How does a small protein grip a surface where greasy and charged side chains lie side by side? The target, a PAS domain S-box protein from cyanobacteria, offers a helical stretch and an adjoining sheet where aromatic and aliphatic groups mingle with glutamates, glutamines and arginines. A binder must cover the nonpolar parts without leaving polar groups stranded from water.

The target sequence is: MVQIKNAVKDLAEIERIFFARSRELILEQQKAFVWFQRQTQELEACLDAATEAIARFDADLRYLYVNPIAERVLGKTRADLLGKTVTETSSGSIGLSWEKYLRLTFATAQEQEIEFEFETQFGVRFYQAWLVPELVTNNKPMSVIVISRDLTGTKQLKRQHTQLLASQETYSSRS

The starting binder, 72 residues with two helices, is: DDDDDDDDDEALEALQEMMRFLTEELKKVKKEIKEAAKSGDIRAIIALIKVYLILSELLKIQREMLKELKKR

This is the structural model for those sequences.
């Protein structure tokens, strides 16, 4: 009772319909991909305005993004950093510490907050950093964003205050 | 088959309204990120980035659903 279903066995027509639908699907996926890439670029443009150093890393610990403040802090351009690992771009114990905390953030999918020192051309500076996992799926982040705030002024003021108090205690103990 | 089903029209309209809402929310969040970035409000930056990424994923899903509904 299904004689009508046999009416069209034209292979050429079936191939035409299939390719037309496949072309439409490909075009729509390309539009969605371009739109999603634009949203990512728009987010990064917002971060370029930040007053803190910001960087993004992939699961291989390679730089995906750095803002202008991060370039200045690291003494390297975005072009010099993108695609390189944190250990390729940072020497000694600093690179190893960053590798440790980035790996911890990727492994746990949990935010980390650290303090660290960084030697610049203008001396040792102190930073507070937040490592934030992005787009977590099955407890695996696609990337980690790092935001760093310069604490050097605060640390120096605290040190000067402590030294002043110690001097006052020495003077007072003379009586 | 024929695409004159009233239920499909209602579903399409609801989906388009959701996409409009998510698009406007995304614009608001981008503006808030820019303001938080300029002021150095790190906790706000972090929270808003998380919201931005969630809204972006939701809008992507709605775009795929819209495509499927129109191809019935």
């Amino acid at each position: 009772m299904v004689q009508i279903k046999n009416a069209v066995k034209d292979l050429a027509e079936i191939e035409r319909i299939f390719f037309a639908r496949s072309r439409e699907l490909i075009l729509e996926q390309q539009k969605a991909f371009v739109w999603f890439q634009r949203q990512t670029q728009e987010l990064e443009a917002c971060l370029d305005a930040a007053t803190e150093a910001i960087a993004r890393f992939d699961a291989d610990l390679r730089y995906l993004y750095v803002n202008p403040i991060a370039e200045r802090v690291l003494g390297k351009t975005r072009a010099d950093l993108l695609g390189k690992t944190v250990t390729e771009t940072s020497s000694g114990s600093i690179g190893l510490s960053w590798e440790k905390y980035l790996r911890l953030t990727f492994a746990t999918a949990q935010e980390q907050e650290i303090e660290f020192e960084f030697e610049t051309q203008f001396g040792v500076r102190f930073y507070q950093a937040w490592l934030v996992p992005e787009l977590v799926t099955n407890n695996k982040p696609m990337s980690v964003i790092v935001i760093s705030r310069d604490l050097t002024g605060t640390k120096q003021l605290k040190r000067q205050h402590t030294q002043l108090l110690a001097s006052q205690e020495t003077y007072s103990s003379r009586s | 088959d024929d695409d004159d089903d009233d239920d499909d029209d209602e579903a399409l309209e609801a989906l388009q309204e959701m996409m409009r809402f998510l698009t406007e929310e995304l614009k608001k969040v981008k503006k808030e990120i820019k303001e938080a970035a300029k002021s150095g409000d790190i906790r706000a930056i972090i929270a808003l980035i998380k919201v931005y990424l969630i809204l972006s994923e939701l809008l992507k899903i709605q775009r795929e659903m819209l495509k499927e509904l129109k191809k019935r």

All structures and effects on binding here are computed estimates, not measurements. Each design is compared with the parent, the best design up to that point.

What would you expect K30L, in the binder's first helix, to do to the strength of binding? It is predicted to strengthen it. The binder's Lys30 forms a salt bridge with the target's Glu42, whereas leucine lies against Glu42, Leu43 and Cys46. The binder's Ile33 also reaches the target's Leu43, although its Ile49 loses touch with Leu43 and Leu47. The broader packing is probably worth more than lysine's lone ion pair. This design becomes the parent.

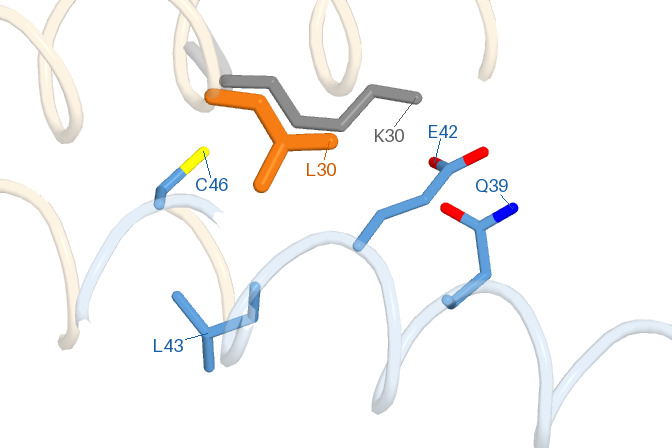
K30L beside the target's Gln39, Glu42, Leu43 and Cys46, with the old side chain in gray, the new one in orange and target residues in blue. In every panel, a dashed line is a polar contact in that particular model; the text follows the consensus of the predictions, so the two can differ.

Would a design with L30R, K60E and K67A be preferred over the parent? No, neither is predicted to bind better. Arg30 restores the salt bridge to the target's Glu42 and still packs against Cys46, but gives up Leu43. In the binder's second helix, Glu60 meets the target's Trp35 where lysine had no steady partner, and Ala67 drops a faint contact with Glu28. These effects may cancel or may each be small. The parent stays.

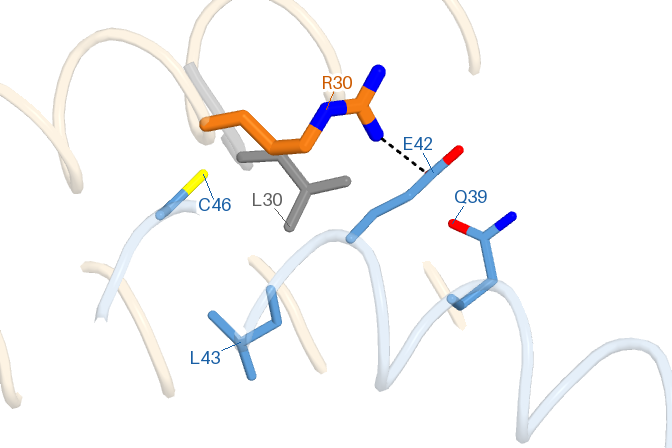
L30R with the target's Gln39, Glu42, Leu43 and Cys46.

Say we put I42L into the binder: gain, loss or no real change? A large predicted loss. Ile42, early in the second helix, nestles among the target's Glu52, Trp130, Ile147 and Arg149, mostly on the sheet. With leucine, no reliable bound arrangement emerges, so there are no new contacts to inspect. The two side chains are equally large and similarly greasy, but isoleucine branches closer to the backbone, which suggests that this spot selects for shape. Ile42 is retained.

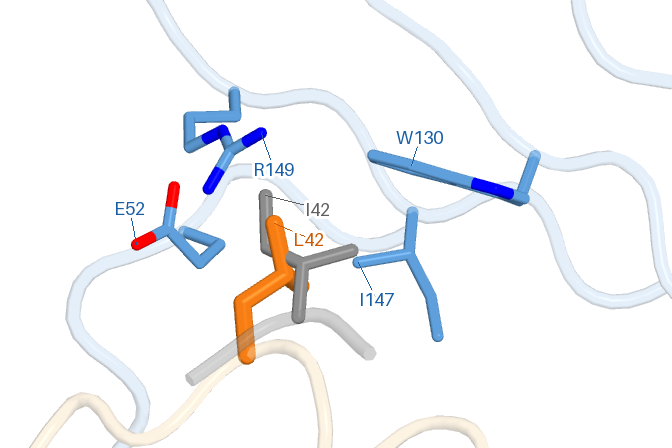
I42L among the target's Glu52, Trp130, Ile147 and Arg149.

Does binding survive E57F, R63Y and K67F intact? Yes, and it is predicted to improve greatly. All three replacements turn charged residues of the second helix into aromatic ones. Phe57 rests on the target's Val136, where glutamate only grazed Leu135. Position 63 moves from the target's Trp35 to Ala32 and Phe36, and Phe67 covers Glu28 and Gln29, where lysine hardly reached Glu28.

Nearby, the binder's Leu59 gains the target's Phe36, Lys70 pairs with Glu28 and Lys71 meets Leu25, while Tyr52 loses a hydrogen bond to Gln39. Broad rings plausibly seat this end of the helix more fully, though no single replacement can take the credit. All three pass into the new parent.

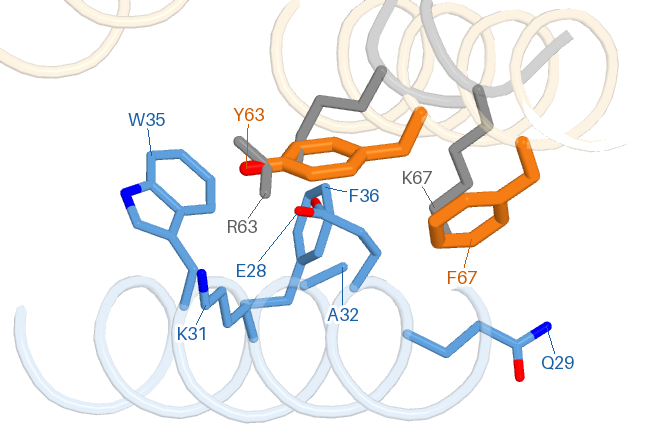
R63Y and K67F with the target's Glu28, Gln29, Ala32, Trp35 and Phe36.

How would you expect I33R, I46V and F57L together to affect binding? They are predicted to weaken it severely. In the parent, Ile33 contacts the target's Leu43, Ile46 sits on Trp130 and Val132, and Phe57 touches Val136. The new design has no dependable placement on the target. Arginine brings a charge to a nonpolar contact and the other two replacements shrink their side chains, so any of them could be responsible. None is kept.

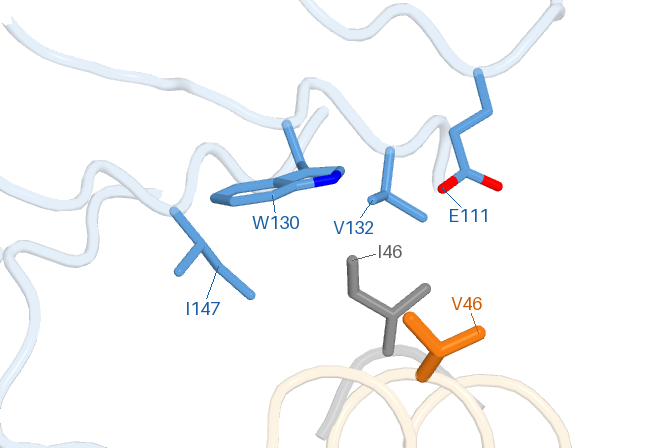
I46V, laid onto the parent's pose, with the target's Glu111, Trp130, Val132 and Ile147.

Would a design carrying Y52M, K71L and R72L engage the target better than the parent? No, the parent is favored by a wide margin in the prediction. In this comparison the binder's Tyr52 hydrogen-bonds to the backbone of the target's Gln39 and packs against Leu43. Methionine, lacking a hydroxyl, keeps only the packing. Leu71 holds lysine's contact with the target's Leu25 and adds a backbone hydrogen bond to Arg21, while Leu72 loses arginine's fleeting touch on Arg21.

The binder's Leu30 and Leu59 also slip off the target's Cys46 and Phe36, respectively. Losing the tyrosine is a plausible cause, but it is not tested alone. The parent stands.

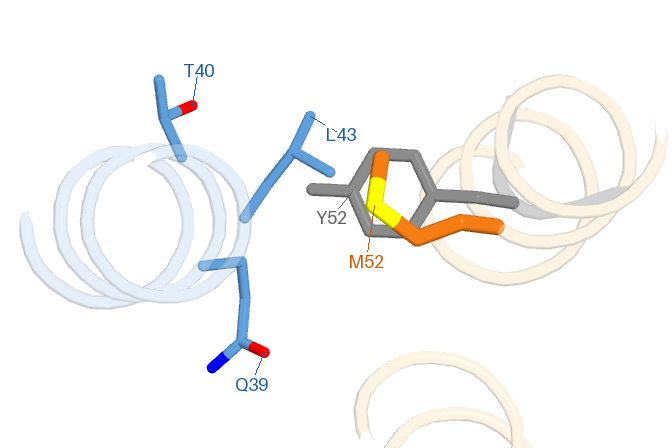
Y52M near the target's Gln39, Thr40 and Leu43.

Suppose the binder takes L30Y, Y63F and R72K: does it gain, lose or hold steady? The computed result is a heavy loss. Tyr30 keeps the target's Glu42 and Cys46 but misses Leu43. Phe63 stays on Ala32 and trades Phe36 for Trp35, and Lys72 has no lasting partner where arginine brushed Arg21.

The binder's Ile49 gains the target's Leu47, but its Lys38, Leu59 and Lys71 lose Ala49, Phe36 and Leu25, respectively. Such scattered changes suggest that the whole binder shifts, perhaps from extra bulk at 30 or the missing hydroxyl at 63. All three replacements are discarded.

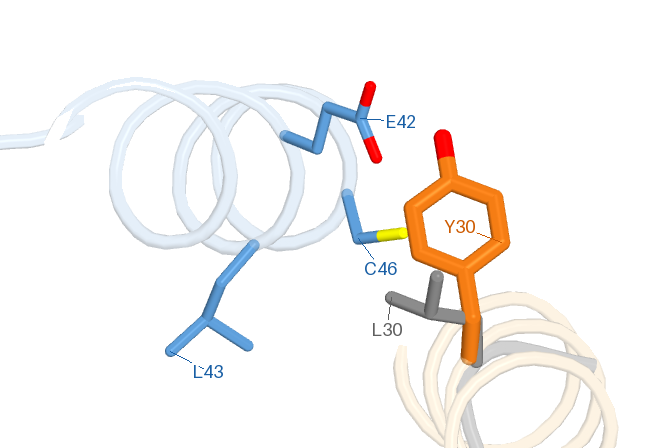
L30Y, with the old binder laid onto the new pose, beside the target's Glu42, Leu43 and Cys46.

Does binding come through L53V intact? Yes, it is predicted to be about the same. Midway along the binder's second helix, leucine and valine both lean on the target's Glu134. A shorter nonpolar side chain apparently suffices for that contact. With nothing gained, Leu53 remains.

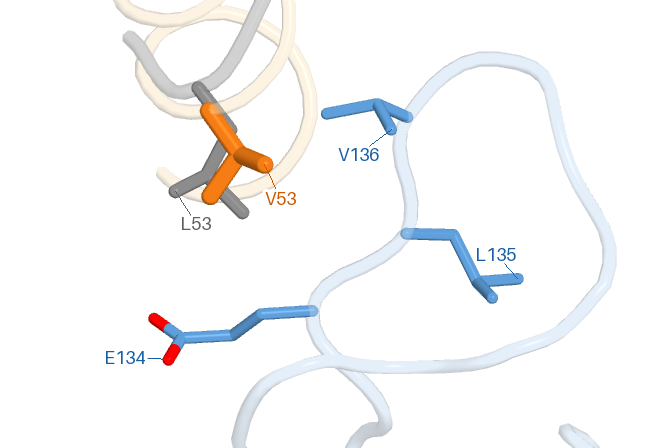
L53V near the target's Glu134, Leu135 and Val136.

What, if anything, should S56L do to binding strength? It is expected to strengthen it. The binder's Ser56, in the second helix, scarcely reaches the target's Phe36, while leucine packs against both Phe36 and Gln39. The binder's Ile49 also picks up Leu47 and Ile145, and its Tyr52 settles against Gln39, although its Lys38 leaves Ala49. Leucine likely fills space beside the aromatic ring that a small polar serine leaves open, and it also suits a helix better. This design is the new parent.

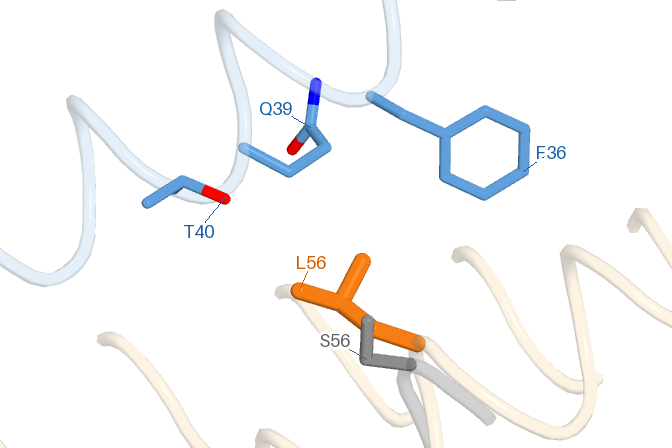
S56L with the target's Phe36, Gln39 and Thr40.

Would K71A be preferred over the parent? No, the two are predicted to bind about equally. Lys71, near the binder's C-terminus, lies against the target's Leu25. Alanine loses that contact and only skims Arg21, so this peripheral packing seems to contribute little. Lys71 stays.

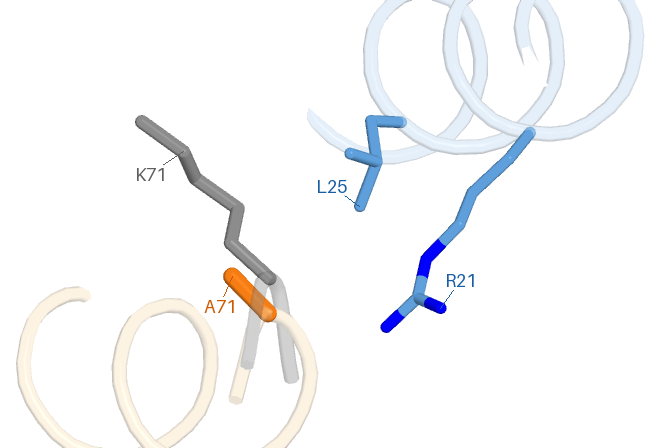
K71A beside the target's Arg21 and Leu25.

Say we introduce K71L by itself: gain, loss or neither? No real change is predicted. Leucine packs against the target's Leu25 just as lysine does, presumably because lysine's hydrocarbon stem already does that job. This also hints that the earlier loss with Y52M, K71L and R72L stems from the other two replacements, although the parent there was different. The replacement is not adopted.

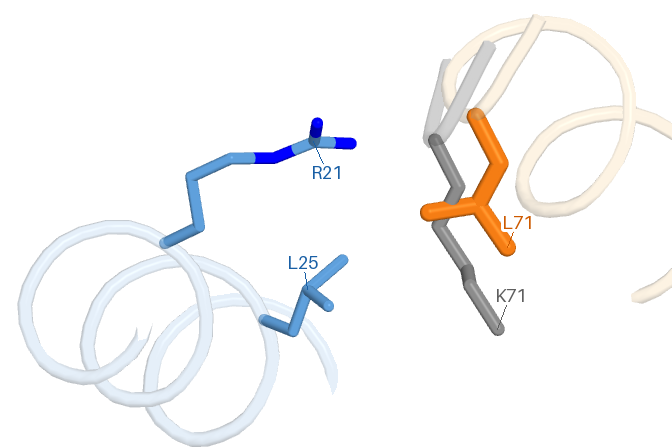
K71L beside the target's Arg21 and Leu25.

Does binding hold up under L30I? Yes, it is essentially unchanged in the model. In the current parent, Leu30 contacts the target's Glu42 and Cys46, and isoleucine adds Leu43. The binder's Ile33 gains Cys46 while its Ile49 loses Ile145. Unlike position 42 of the binder, this one seems to accept either branching pattern. Leu30 is retained.

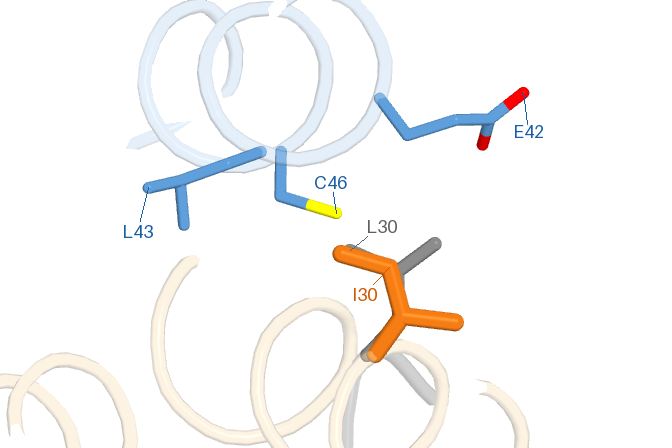
L30I against the target's Glu42, Leu43 and Cys46.

What effect would you expect from K70R? Probably none, according to the prediction. Near the end of the second helix, both residues make a backbone hydrogen bond with the target's Arg21, and arginine adds a salt bridge to Glu28. An ion pair at the edge of an interface competes with water, which may be why it earns so little. The parent is unchanged.

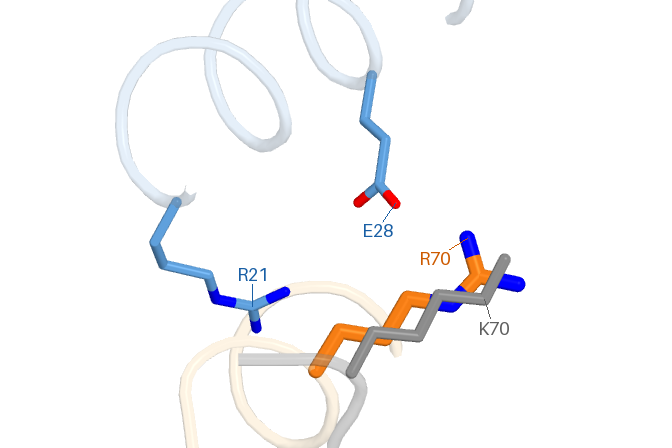
K70R with the target's Arg21 and Glu28.

Would K34R engage the target better than the parent does? No, their predicted binding is much the same. Both side chains reach from the binder's first helix to the target's Cys46, probably using their similar aliphatic stems. Elsewhere, the binder's Phe57 gains Thr137, while its Ile49 loses Ile145 and its Lys70 loses the bond to Arg21. Lys34 stays.

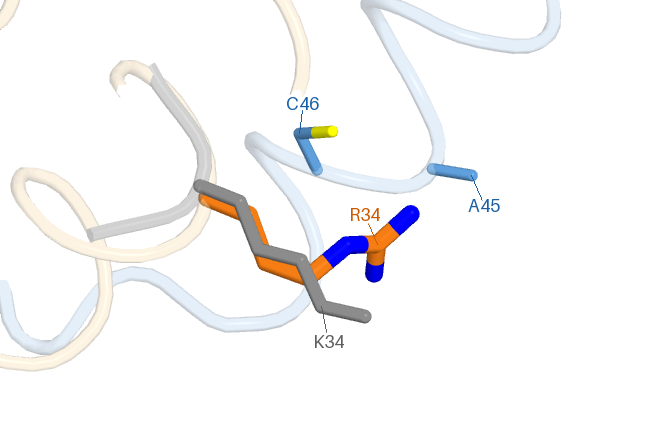
K34R near the target's Ala45 and Cys46.

Suppose we make the replacement I46L: gain, loss or no real change? No real change is computed. From the second helix, leucine covers the target's Trp130, Val132 and Ile147, just as isoleucine does. This patch of sheet appears to accept either isomer, although the binder's nearby position 42 does not. Ile46 is kept.

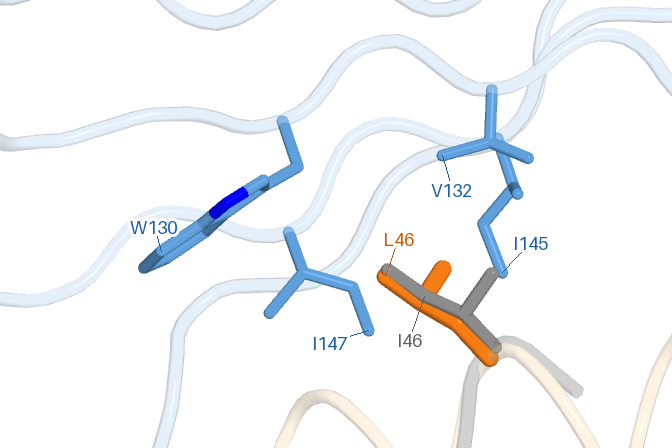
I46L over the target's Trp130, Val132, Ile145 and Ile147.

The best design overall carries K30L, S56L, E57F, R63Y and K67F, and is predicted to bind far better than the starting binder.

Its sequence is: DDDDDDDDDEALEALQEMMRFLTEELKKVLKEIKEAAKSGDIRAIIALIKVYLILLFLLKIQYEMLFELKKR

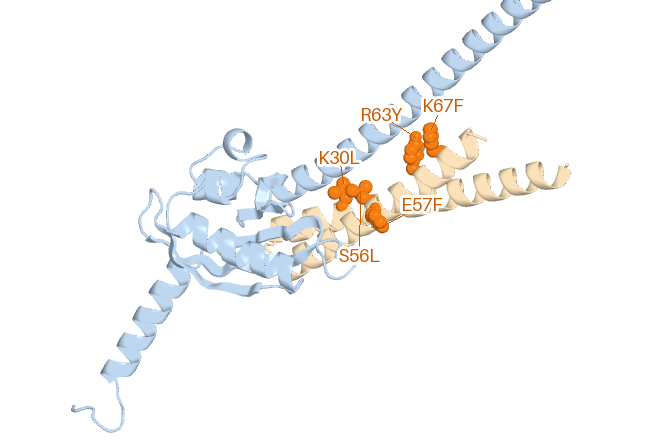
The final complex, with the target in pale blue, the binder in pale orange and side chains that differ from the start as orange spheres.

So what does this target want from a binder? The predictions favor nonpolar packing on both its sheet and its helical stretch. On the sheet, they favor isoleucine at binder position 42, against the target's Trp130 and Ile147, and either isoleucine or leucine at 46. Along the helical stretch, they favor leucine or isoleucine at binder position 30, by the target's Glu42 and Cys46, and leucine at 56, against Phe36 and Gln39. The binder's Phe57, Tyr63 and Phe67 are favored as a group, with the latter two covering the target's helix from Leu25 to Ala32.

The clearest thing to avoid is leucine at binder position 42. Charge at 33, smaller side chains at 46 or 57, tyrosine at 30 and removal of Tyr52 or Tyr63 also call for caution, though each fares badly only in combinations. Binder positions 34, 53, 70 and 71 tolerate the replacements tried, and an extra salt bridge at the rim brings no predicted benefit.